Target, a bacterial four helix bundle protein: MDFRDLDVWNLSMDLVEDVYKVTKALPKSEMFGLIDQMRRASISIPSNIAEGNGRQHSREYINFLYIALGSLLELITQTELARRLDYISSEQSLLITEKCTTINKMLRALIRAIKKDRVR

Starting design, a 91-residue minibinder: DVLDELKEAFDEIKKSGDFDLEDLQALLKIVGKIFQQLLKLFRKMIANNDDDDKIEELYDKMLPFAKLWAEMNEYEDEQEAKQAAKAKKKQ

Co-folded model of the target and the binder:
């Protein structure tokens, strides 16, 4: 199965687009700080999903999905920091964090499915 | 444990209504620092191929922590707005 067929990969690509749009409003002084960190965390999610999907061994796939989960938590935290600093609105913050919640559920389900196939 | 203690502290602040905004801000800073340390541990456990159950247990504890931190930030922002409004009325 190609990773482009995975709903979680496609939603995580949509998340990257949202993060890039939202971070355009942050001050240029954050270009190498919060802007860079948020964008890297967001890109890491679909990147690790795709890389894990390409691995032959389930252990490697699961580990890449765990890395994606960690990047998801990092993005949630950075988004709340941006909101607290008044760089983004509560609505913009909610847009990002709601997608993160959905992706979290999808990644956890995918990990469970991989573990089941491994036992077969 | 730490999450439960932080929830209790936040609940007491909301109930009391008699709190210093700087104390709430200090609590938020502590919560943020703890989250960063937990994230570092999570990544280290993955790199070390630690037991999946332990990795997922830590993750499960971190997600509600991020949610609590977000809730505390909303409350703090509301209280800052209230203080600013009171200051304008006294002018």
């Amino acid at each position: 199965m190609d990773f482009r067929d995975l709903d979680v990969w496609n939603l995580s690509m949509d998340l990257v687009e949202d993060v890039y749009k939202v971070t355009k409003a942050l001050p240029k002084s954050e270009m190498f700080g919060l802007i860079d960190q948020m964008r890297r965390a967001s890109i890491s999610i679909p990147s690790n999903i795709a890389e894990g999907n390409g691995r032959q061994h389930s252990r490697e796939y699961i580990n890449f999905l765990y890395i994606a989960l960690g990047s998801l938590l990092e993005l949630i935290t950075q988004t709340e920091l941006a909101r607290r600093l008044d760089y983004i609105s509560s609505e913009q913050s909610l847009l990002i964090t709601e997608k993160c919640t959905t992706i979290n559920k999808m990644l956890r389900a995918l990990i469970r499915a991989i573990k089941k196939d491994r036992v077969r | 444990d730490v999450l439960d203690e932080l929830k209790e502290a936040f609940d007491e602040i909301k109930k009391s209504g008699d709190f210093d905004l700087e104390d709430l801000q200090a609590l938020l800073k502590i919560v943020g620092k703890i989250f960063q340390q937990l994230l570092k541990l999570f990544r280290k456990m993955i790199a070390n191929n630690d037991d999946d159950d332990k990795i997922e247990e830590l993750y499960d504890k971190m997600l509600p922590f991020a949610k609590l931190w977000a809730e505390m930030n909303e409350y703090e922002d509301e209280q800052e707005a209230k203080q600013a409004a009171k200051a304008k009325k006294k002018q």

The site was a helical face of the target, with Tyr66, Leu69, Gly70, Leu73 and Thr77 in the middle and charged residues such as Arg59, Glu74, Glu80, Arg84, Arg108 and Lys115 around them. The binder covered it with its second and third helices and the loop between them. Every structure and effect on binding here was computed, not measured.

## Trial 1: positions 36 and 66

The binder with glutamine 36 to methionine and alanine 66 to valine was predicted to bind more avidly than the starting design, and it became the baseline. Gln36 had grazed the target's Thr77, whereas Met36 made no steady contact. Val66 brushed Ile76 and Thr77, where alanine had only brushed Ile76, and the binder's Asp50 gained a backbone hydrogen bond to Arg59. Extra nonpolar surface may have helped, but neither edit can be credited separately.

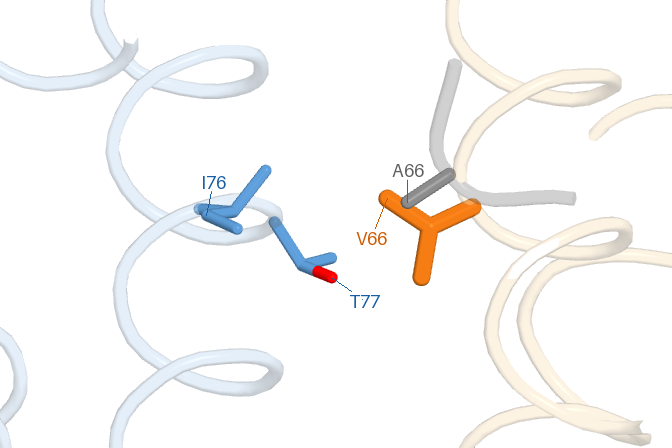
Alanine 66 to valine beside Ile76 and Thr77, with the old side chain gray, the new one orange and target residues blue. Each close-up shows one of several predicted models, with close polar atoms joined by dashes; only those that persist from model to model count as bonds in the text.

## Trial 2: positions 39 and 62

Once the binder carried leucine 39 to histidine and methionine 62 to phenylalanine, its predicted affinity fell sharply. Leu39 had rested on the target's Gly70 and Met62 on Leu73, but the variant could not be placed reliably. A polar ring at 39 or a rigid one at 62 might have fitted poorly. Both were discarded.

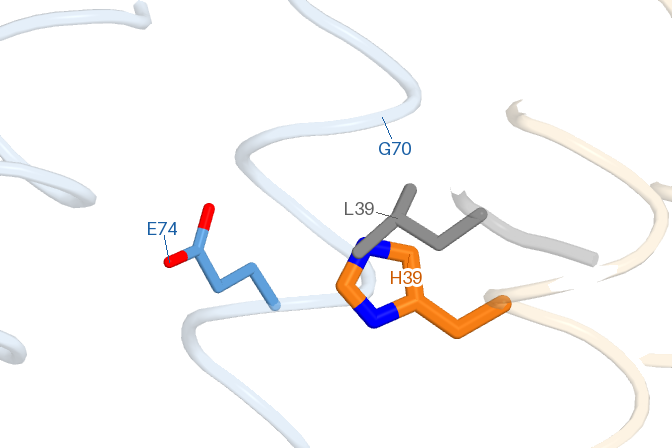
Leucine 39 to histidine near the target's Gly70 and Glu74.

## Trial 3: positions 59 and 73

The thing to know about tyrosine 59 to valine with asparagine 73 to tyrosine is that the pair greatly weakened the modelled interaction. Tyr59 had lain against the target's Leu69, Leu73 and Arg108 and hydrogen-bonded to Asn104. The shorter valine kept only Leu69 and Arg108. Tyr73 traded a hydrogen bond to Arg84 for one to the Glu80 backbone, plus packing against Glu80 and Arg83. Either edit could have been responsible, and neither was kept.

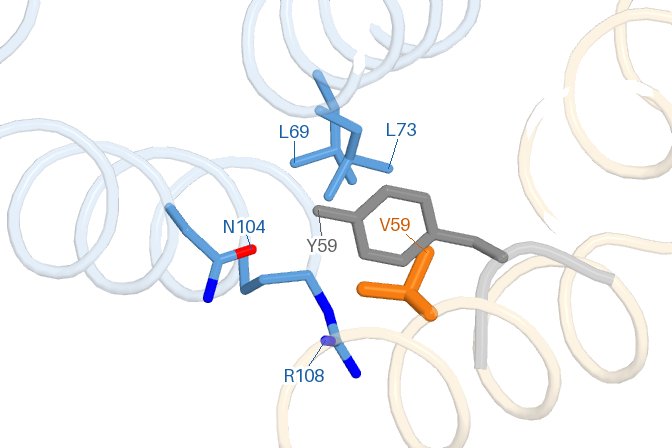
Tyrosine 59 to valine among the target's Leu69, Leu73, Asn104 and Arg108.

## Trial 4: position 51

Where aspartate 51 to serine was made, predicted affinity was essentially preserved. Both side chains at this loop position only skimmed the target's Arg59, so the negative charge apparently contributed little. The neighbouring Asp52 gained a hydrogen bond to the target's Tyr66, but the baseline stood.

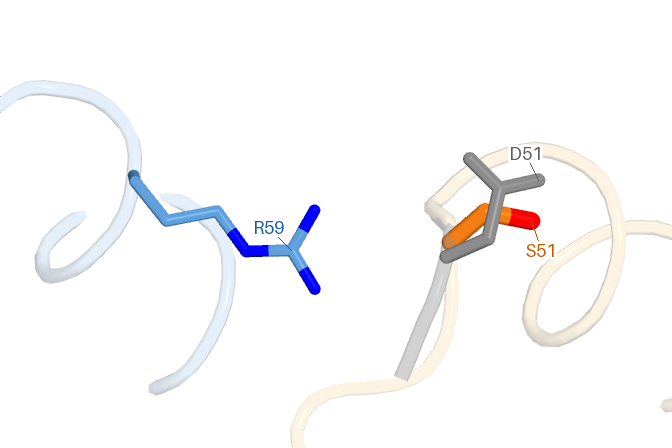
Aspartate 51 to serine near the target's Arg59.

## Trial 5: position 56

The binder with glutamate 56 to valine was expected to bind less avidly than the baseline. Valine still leaned on the target's Tyr66, but it could make neither the glutamate's hydrogen bond to that residue nor its salt bridge with Lys115. The binder's Asp53 also lost its bridge to Lys115. Packing alone seemed insufficient here, and Glu56 stayed.

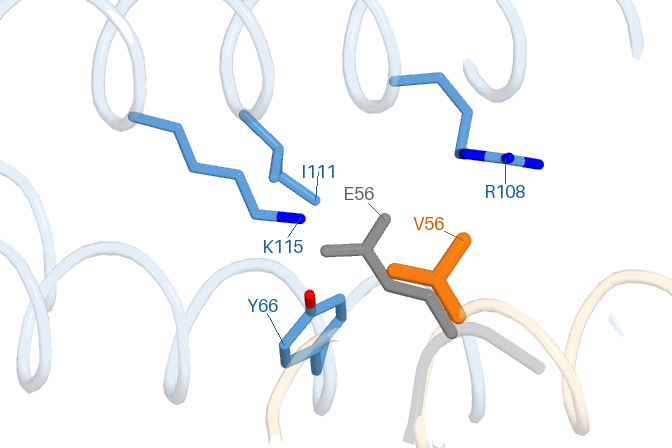
Glutamate 56 to valine with the target's Tyr66, Arg108, Ile111 and Lys115.

## Trial 6: position 77

Once the binder carried aspartate 77 to glutamine, its predicted affinity rose sharply, giving a new baseline. Asp77 had formed a salt bridge with the target's Arg83. Gln77 hydrogen-bonded to Arg83 instead, bonded to the Arg84 backbone and lay against Arg84. The longer amide, which can both donate and accept hydrogen bonds, probably suited this end of the site. Removing the charge may also have helped, since the starting model had placed Asp77 near the target's Asp86.

Farther away, the binder's Leu39 gained contact with Leu73, Leu63 with Asn104 and Asp52 with Lys115, while Phe35 left Thr77, Phe42 left Tyr66 and Asp53 left Lys115.

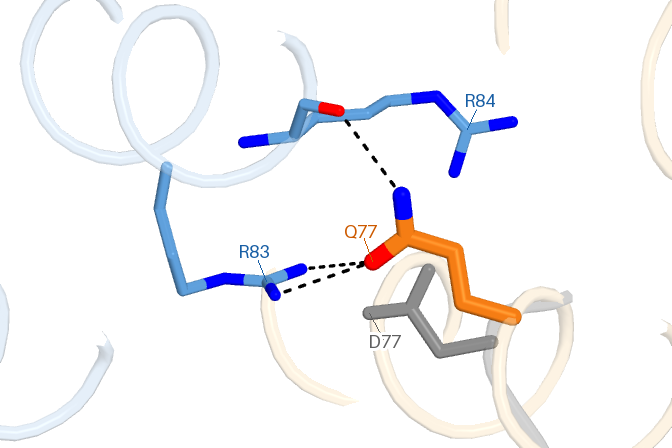
Aspartate 77 to glutamine beside the target's Arg83 and Arg84.

## Trial 7: position 46

The thing to know about isoleucine 46 to valine is that it left the modelled interaction about the same. Ile46 had touched the target's Asn63, Tyr66 and Ile67, while valine, one carbon smaller, reached only Tyr66. The other contacts appeared dispensable, though the baseline kept its isoleucine.

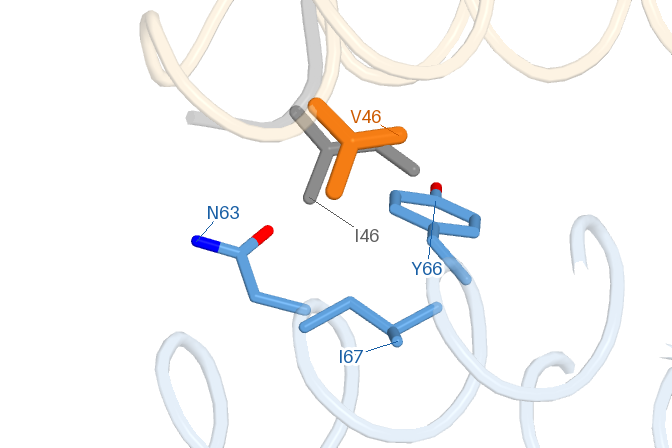
Isoleucine 46 to valine near the target's Asn63, Tyr66 and Ile67.

## Trial 8: positions 49 and 69

Where asparagine 49 to glycine and tryptophan 69 to leucine were made together, predicted affinity slipped. Asn49 had hydrogen-bonded from the loop to the target's Arg59 and Asn63, and Trp69 had covered Thr77, Glu80 and Leu81. Neither replacement held a steady contact, so either loss could have mattered. The pair was dropped.

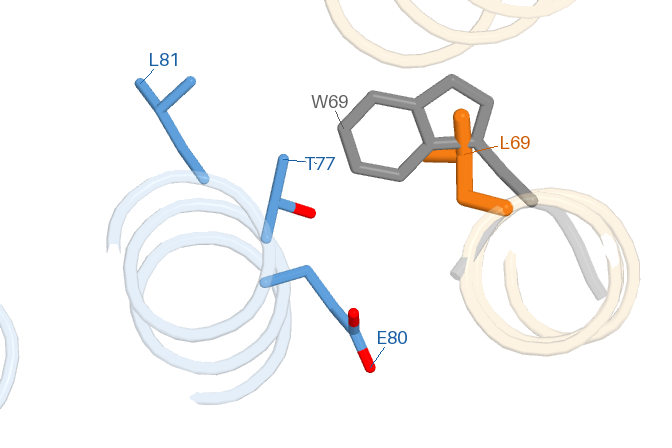
Tryptophan 69 to leucine near the target's Thr77, Glu80 and Leu81.

## Trial 9: position 69

The binder with tryptophan 69 to leucine alone was predicted to bind less avidly than the baseline. Leucine merely grazed the target's Thr77, probably being too small to span the surface out to Glu80 and Leu81 as the indole ring had. This edit could therefore account for the previous result, leaving the value of Asn49 unsettled. Trp69 stayed.

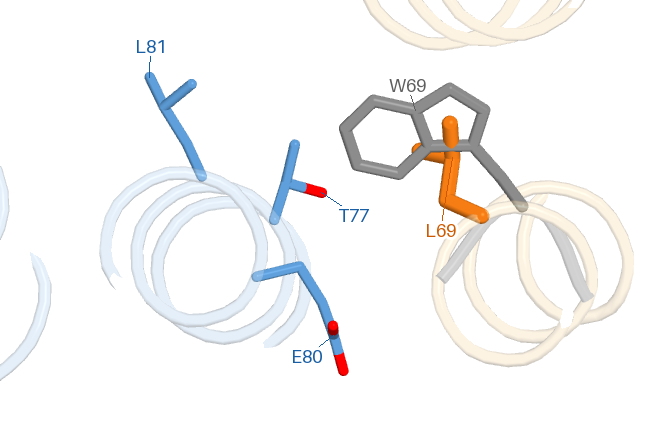
Tryptophan 69 to leucine as a single edit, with the target's Thr77, Glu80 and Leu81.

## Trial 10: position 60

When the binder carried aspartate 60 to glutamate, its expected affinity fell. Both acids formed a salt bridge with the target's Arg108, so that contact did not explain the result. However, the binder's Glu56 lost its own bridge to Arg108, and Tyr59 lost its packing against Asn104. The extra length may have disturbed these neighbours. Asp60 was retained.

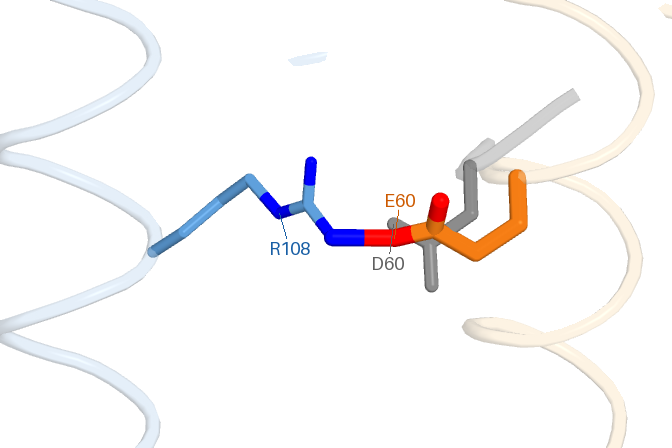
Aspartate 60 to glutamate beside the target's Arg108.

## Trial 11: position 59

The thing to know about tyrosine 59 to isoleucine is that it severely weakened the predicted interaction. Isoleucine touched the target's Tyr66 and Arg108 but gave up Leu69, Leu73 and the hydrogen bond to Asn104. Together with the earlier valine, this suggested that a short, branched side chain could not replace the ring's reach and its hydroxyl. Tyr59 stayed.

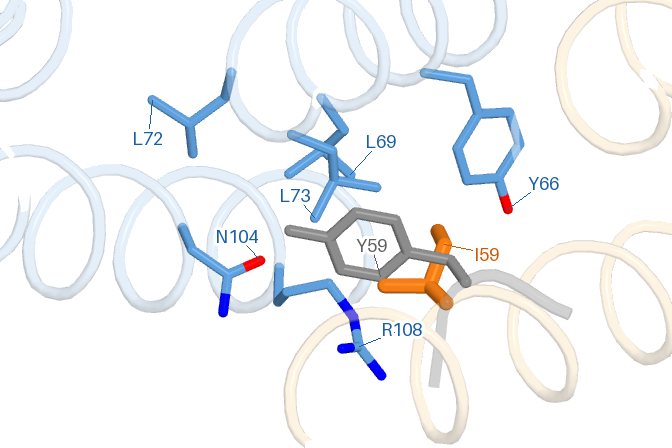
Tyrosine 59 to isoleucine among the target's Tyr66, Leu69, Leu73, Asn104 and Arg108.

## Trial 12: positions 39 and 63

Where leucine 39 to glycine and leucine 63 to phenylalanine were made, modelled affinity dropped steeply. Glycine lost all of Leu39's packing against the target's Gly70, Leu73 and Glu74. Phe63 kept Leu73 and Asn104 and added Ile76, although the binder's Lys67 lost its hydrogen bond to Thr101. A gap at 39 was a plausible cause, but the phenylalanine could not be cleared of blame. Both leucines remained.

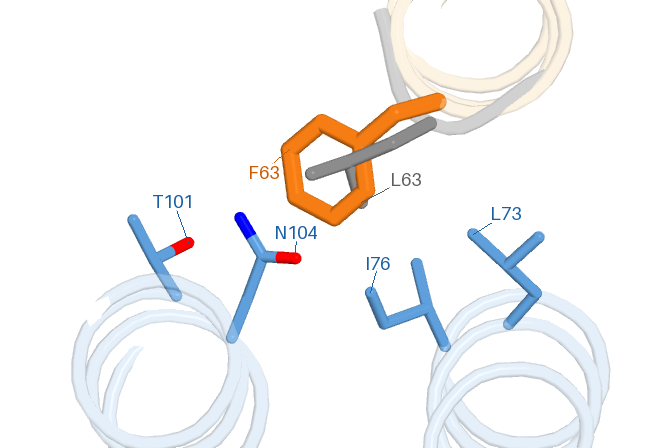
Leucine 63 to phenylalanine near the target's Leu73, Ile76, Thr101 and Asn104.

## Trial 13: position 73

The binder with asparagine 73 to glutamate was expected to bind far less avidly than the baseline. Asn73 had hydrogen-bonded to the target's Arg84. Glutamate made a salt bridge there instead, but also brought its charge close to the target's Glu80. Repulsion and the lost hydrogen bonds probably outweighed the new bridge, and Asn73 was kept.

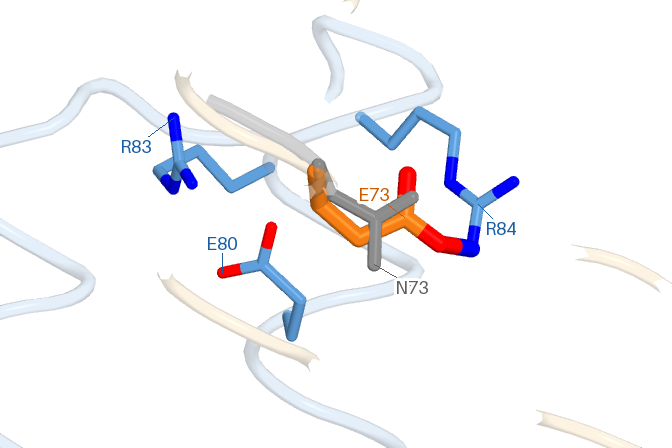
Asparagine 73 to glutamate among the target's Glu80, Arg83 and Arg84.

## Trial 14: position 62

When the binder carried methionine 62 to leucine, its predicted affinity held roughly steady. Either side chain rested on the target's Leu73, suggesting that a similarly sized hydrophobic residue sufficed. The binder's Phe35 and Leu39 shed some packing at no evident cost. The baseline kept Met62.

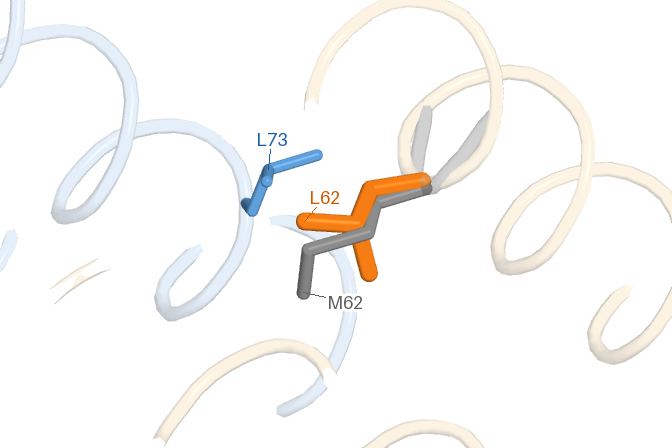
Methionine 62 to leucine against the target's Leu73.

## Trial 15: positions 59 and 76

The thing to know about tyrosine 59 to lysine with glutamate 76 to leucine is that the combination badly weakened the computed interaction. No dependable binding arrangement emerged. Lysine would have put a positive charge near the target's Leu69, Leu73 and Arg108, while leucine could not keep Glu76's salt bridge with Arg84. The result fitted the other replacements of Tyr59 without isolating a cause, and both edits were discarded.

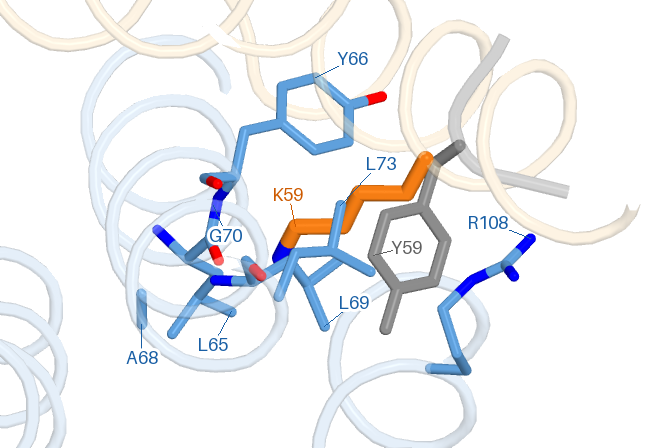
Tyrosine 59 to lysine, laid onto the earlier design's pose, near the target's Tyr66, Leu69, Leu73 and Arg108.

## Trial 16: positions 43 and 73

Where arginine 43 to tyrosine and asparagine 73 to tyrosine were made, predicted affinity fell a long way. Tyr43 exchanged a salt bridge with the target's Glu74 for packing against Ile67, Gly70 and Glu74 and hydrogen bonds to Glu74 and the nearby backbone. Tyr73 still lay against Arg84 and bonded to its backbone, but lost the asparagine's other hydrogen bonding there. Meanwhile, the binder's Leu39 left Gly70 and Leu73. The rings may have unsettled the central packing despite their new contacts, though their effects could not be separated. Neither was kept.

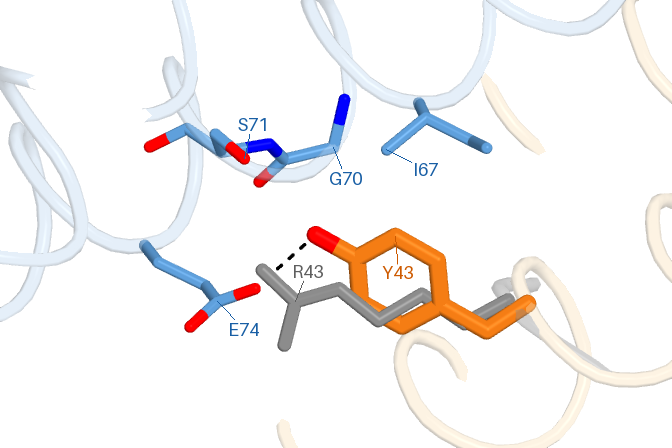
Arginine 43 to tyrosine near the target's Ile67, Gly70, Ser71 and Glu74.

## Trial 17: position 36

The binder with methionine 36 to asparagine was predicted to bind less avidly than the baseline. In the current baseline, Met36 lay against the target's Thr77, whereas the shorter, polar asparagine found no steady partner. This suggested a use for a long nonpolar side chain, without settling which edit had helped in the first trial. Met36 stayed.

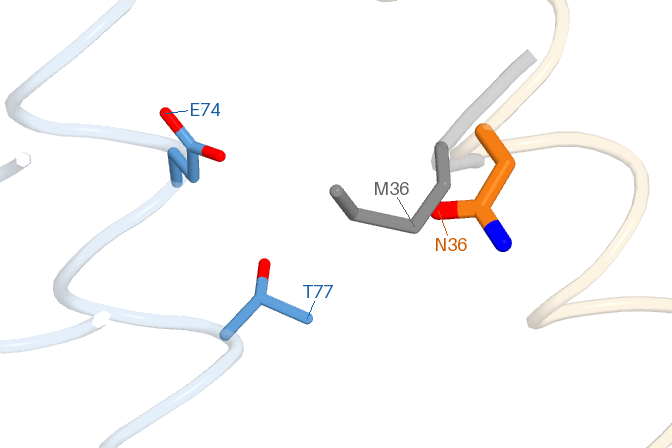
Methionine 36 to asparagine near the target's Glu74 and Thr77.

## Trial 18: position 42

Once the binder carried phenylalanine 42 to threonine, its modelled affinity fell heavily. Phe42 had covered the target's Gly70, where the absence of a side chain leaves room for a broad ring. Threonine made no lasting contact. The binder's Tyr59 also picked up contact with Gly70 and lost its hydrogen bond to Asn104, perhaps shifting into the vacated space. Phe42 was retained.

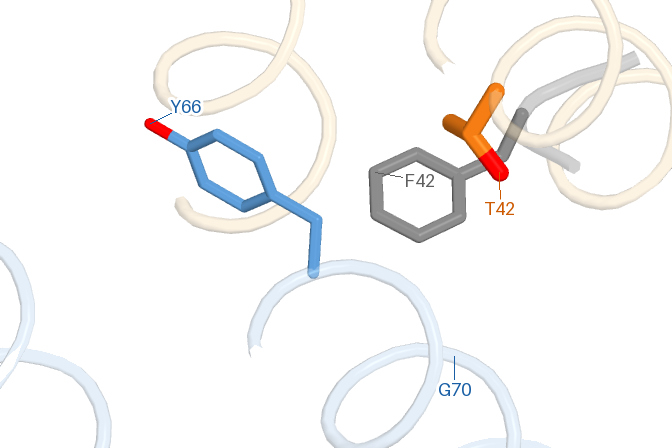
Phenylalanine 42 to threonine near the target's Tyr66 and Gly70.

## Trial 19: position 63

The thing to know about leucine 63 to histidine is that it weakened the predicted interaction. Histidine still touched the target's Leu73 but no longer Asn104, and the binder's Val66 lost contact with Thr77. A polar ring probably fitted this largely nonpolar spot less well. Leu63 stayed.

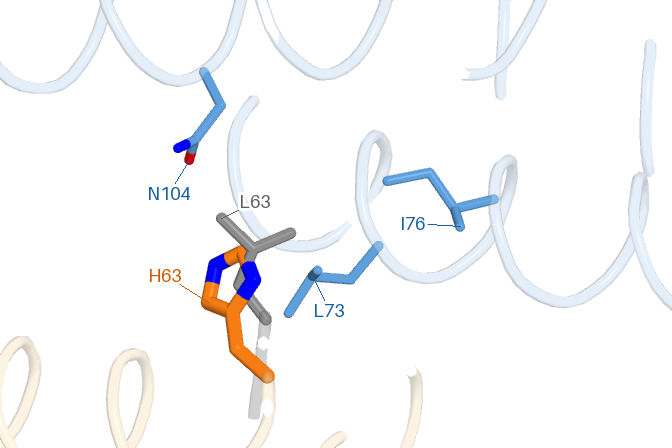
Leucine 63 to histidine near the target's Leu73, Ile76 and Asn104.

## The final design

The best design came from trial 6 and carried glutamine 36 to methionine, alanine 66 to valine and aspartate 77 to glutamine. It had a confidently modelled interface and was predicted to bind far better than the start.

Final sequence: DVLDELKEAFDEIKKSGDFDLEDLQALLKIVGKIFMQLLKLFRKMIANNDDDDKIEELYDKMLPFVKLWAEMNEYEQEQEAKQAAKAKKKQ

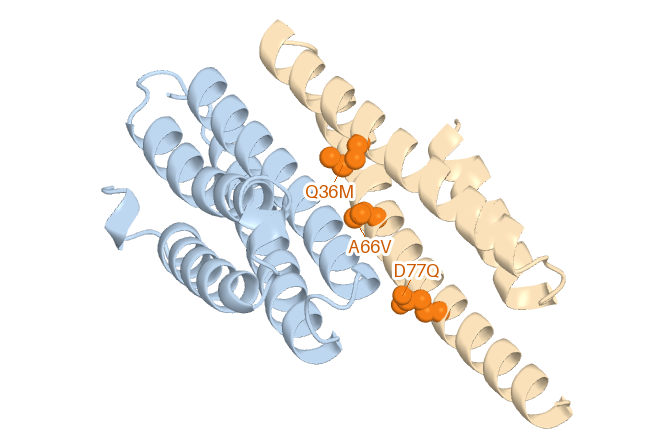
The whole final complex, with the target pale blue, the binder pale orange and the side chains that differ from the start as orange spheres.

## What this target wants

In the middle of the site, the predictions favored broad hydrophobic cover. Among binder residues, single edits supported Tyr59 across the target's Leu69 and Leu73 with a hydrogen bond to Asn104, Phe42 over Gly70, and Trp69 over Thr77, Glu80 and Leu81. They also supported Leu63 against Leu73 and Met36 against Thr77. Leu39 and Val66 filled out this surface, but were only ever edited in pairs.

Around the edge, the predictions favored closely matched polar groups. The binder's Glu56 and Asp60 served the target's Lys115 and Arg108, with the shorter acid preferred at 60. Near the target's Arg83 and Arg84, neutral amides at binder positions 73 and 77 did better than the acids tried, even though those acids formed salt bridges. Serine at 51, valine at 46 and leucine at 62 were each tolerated.

The predictions argued against shrinking the binder's aromatic residues, putting polar side chains in its hydrophobic positions, removing the acid at 56, or placing negative charge beside the target's Glu80.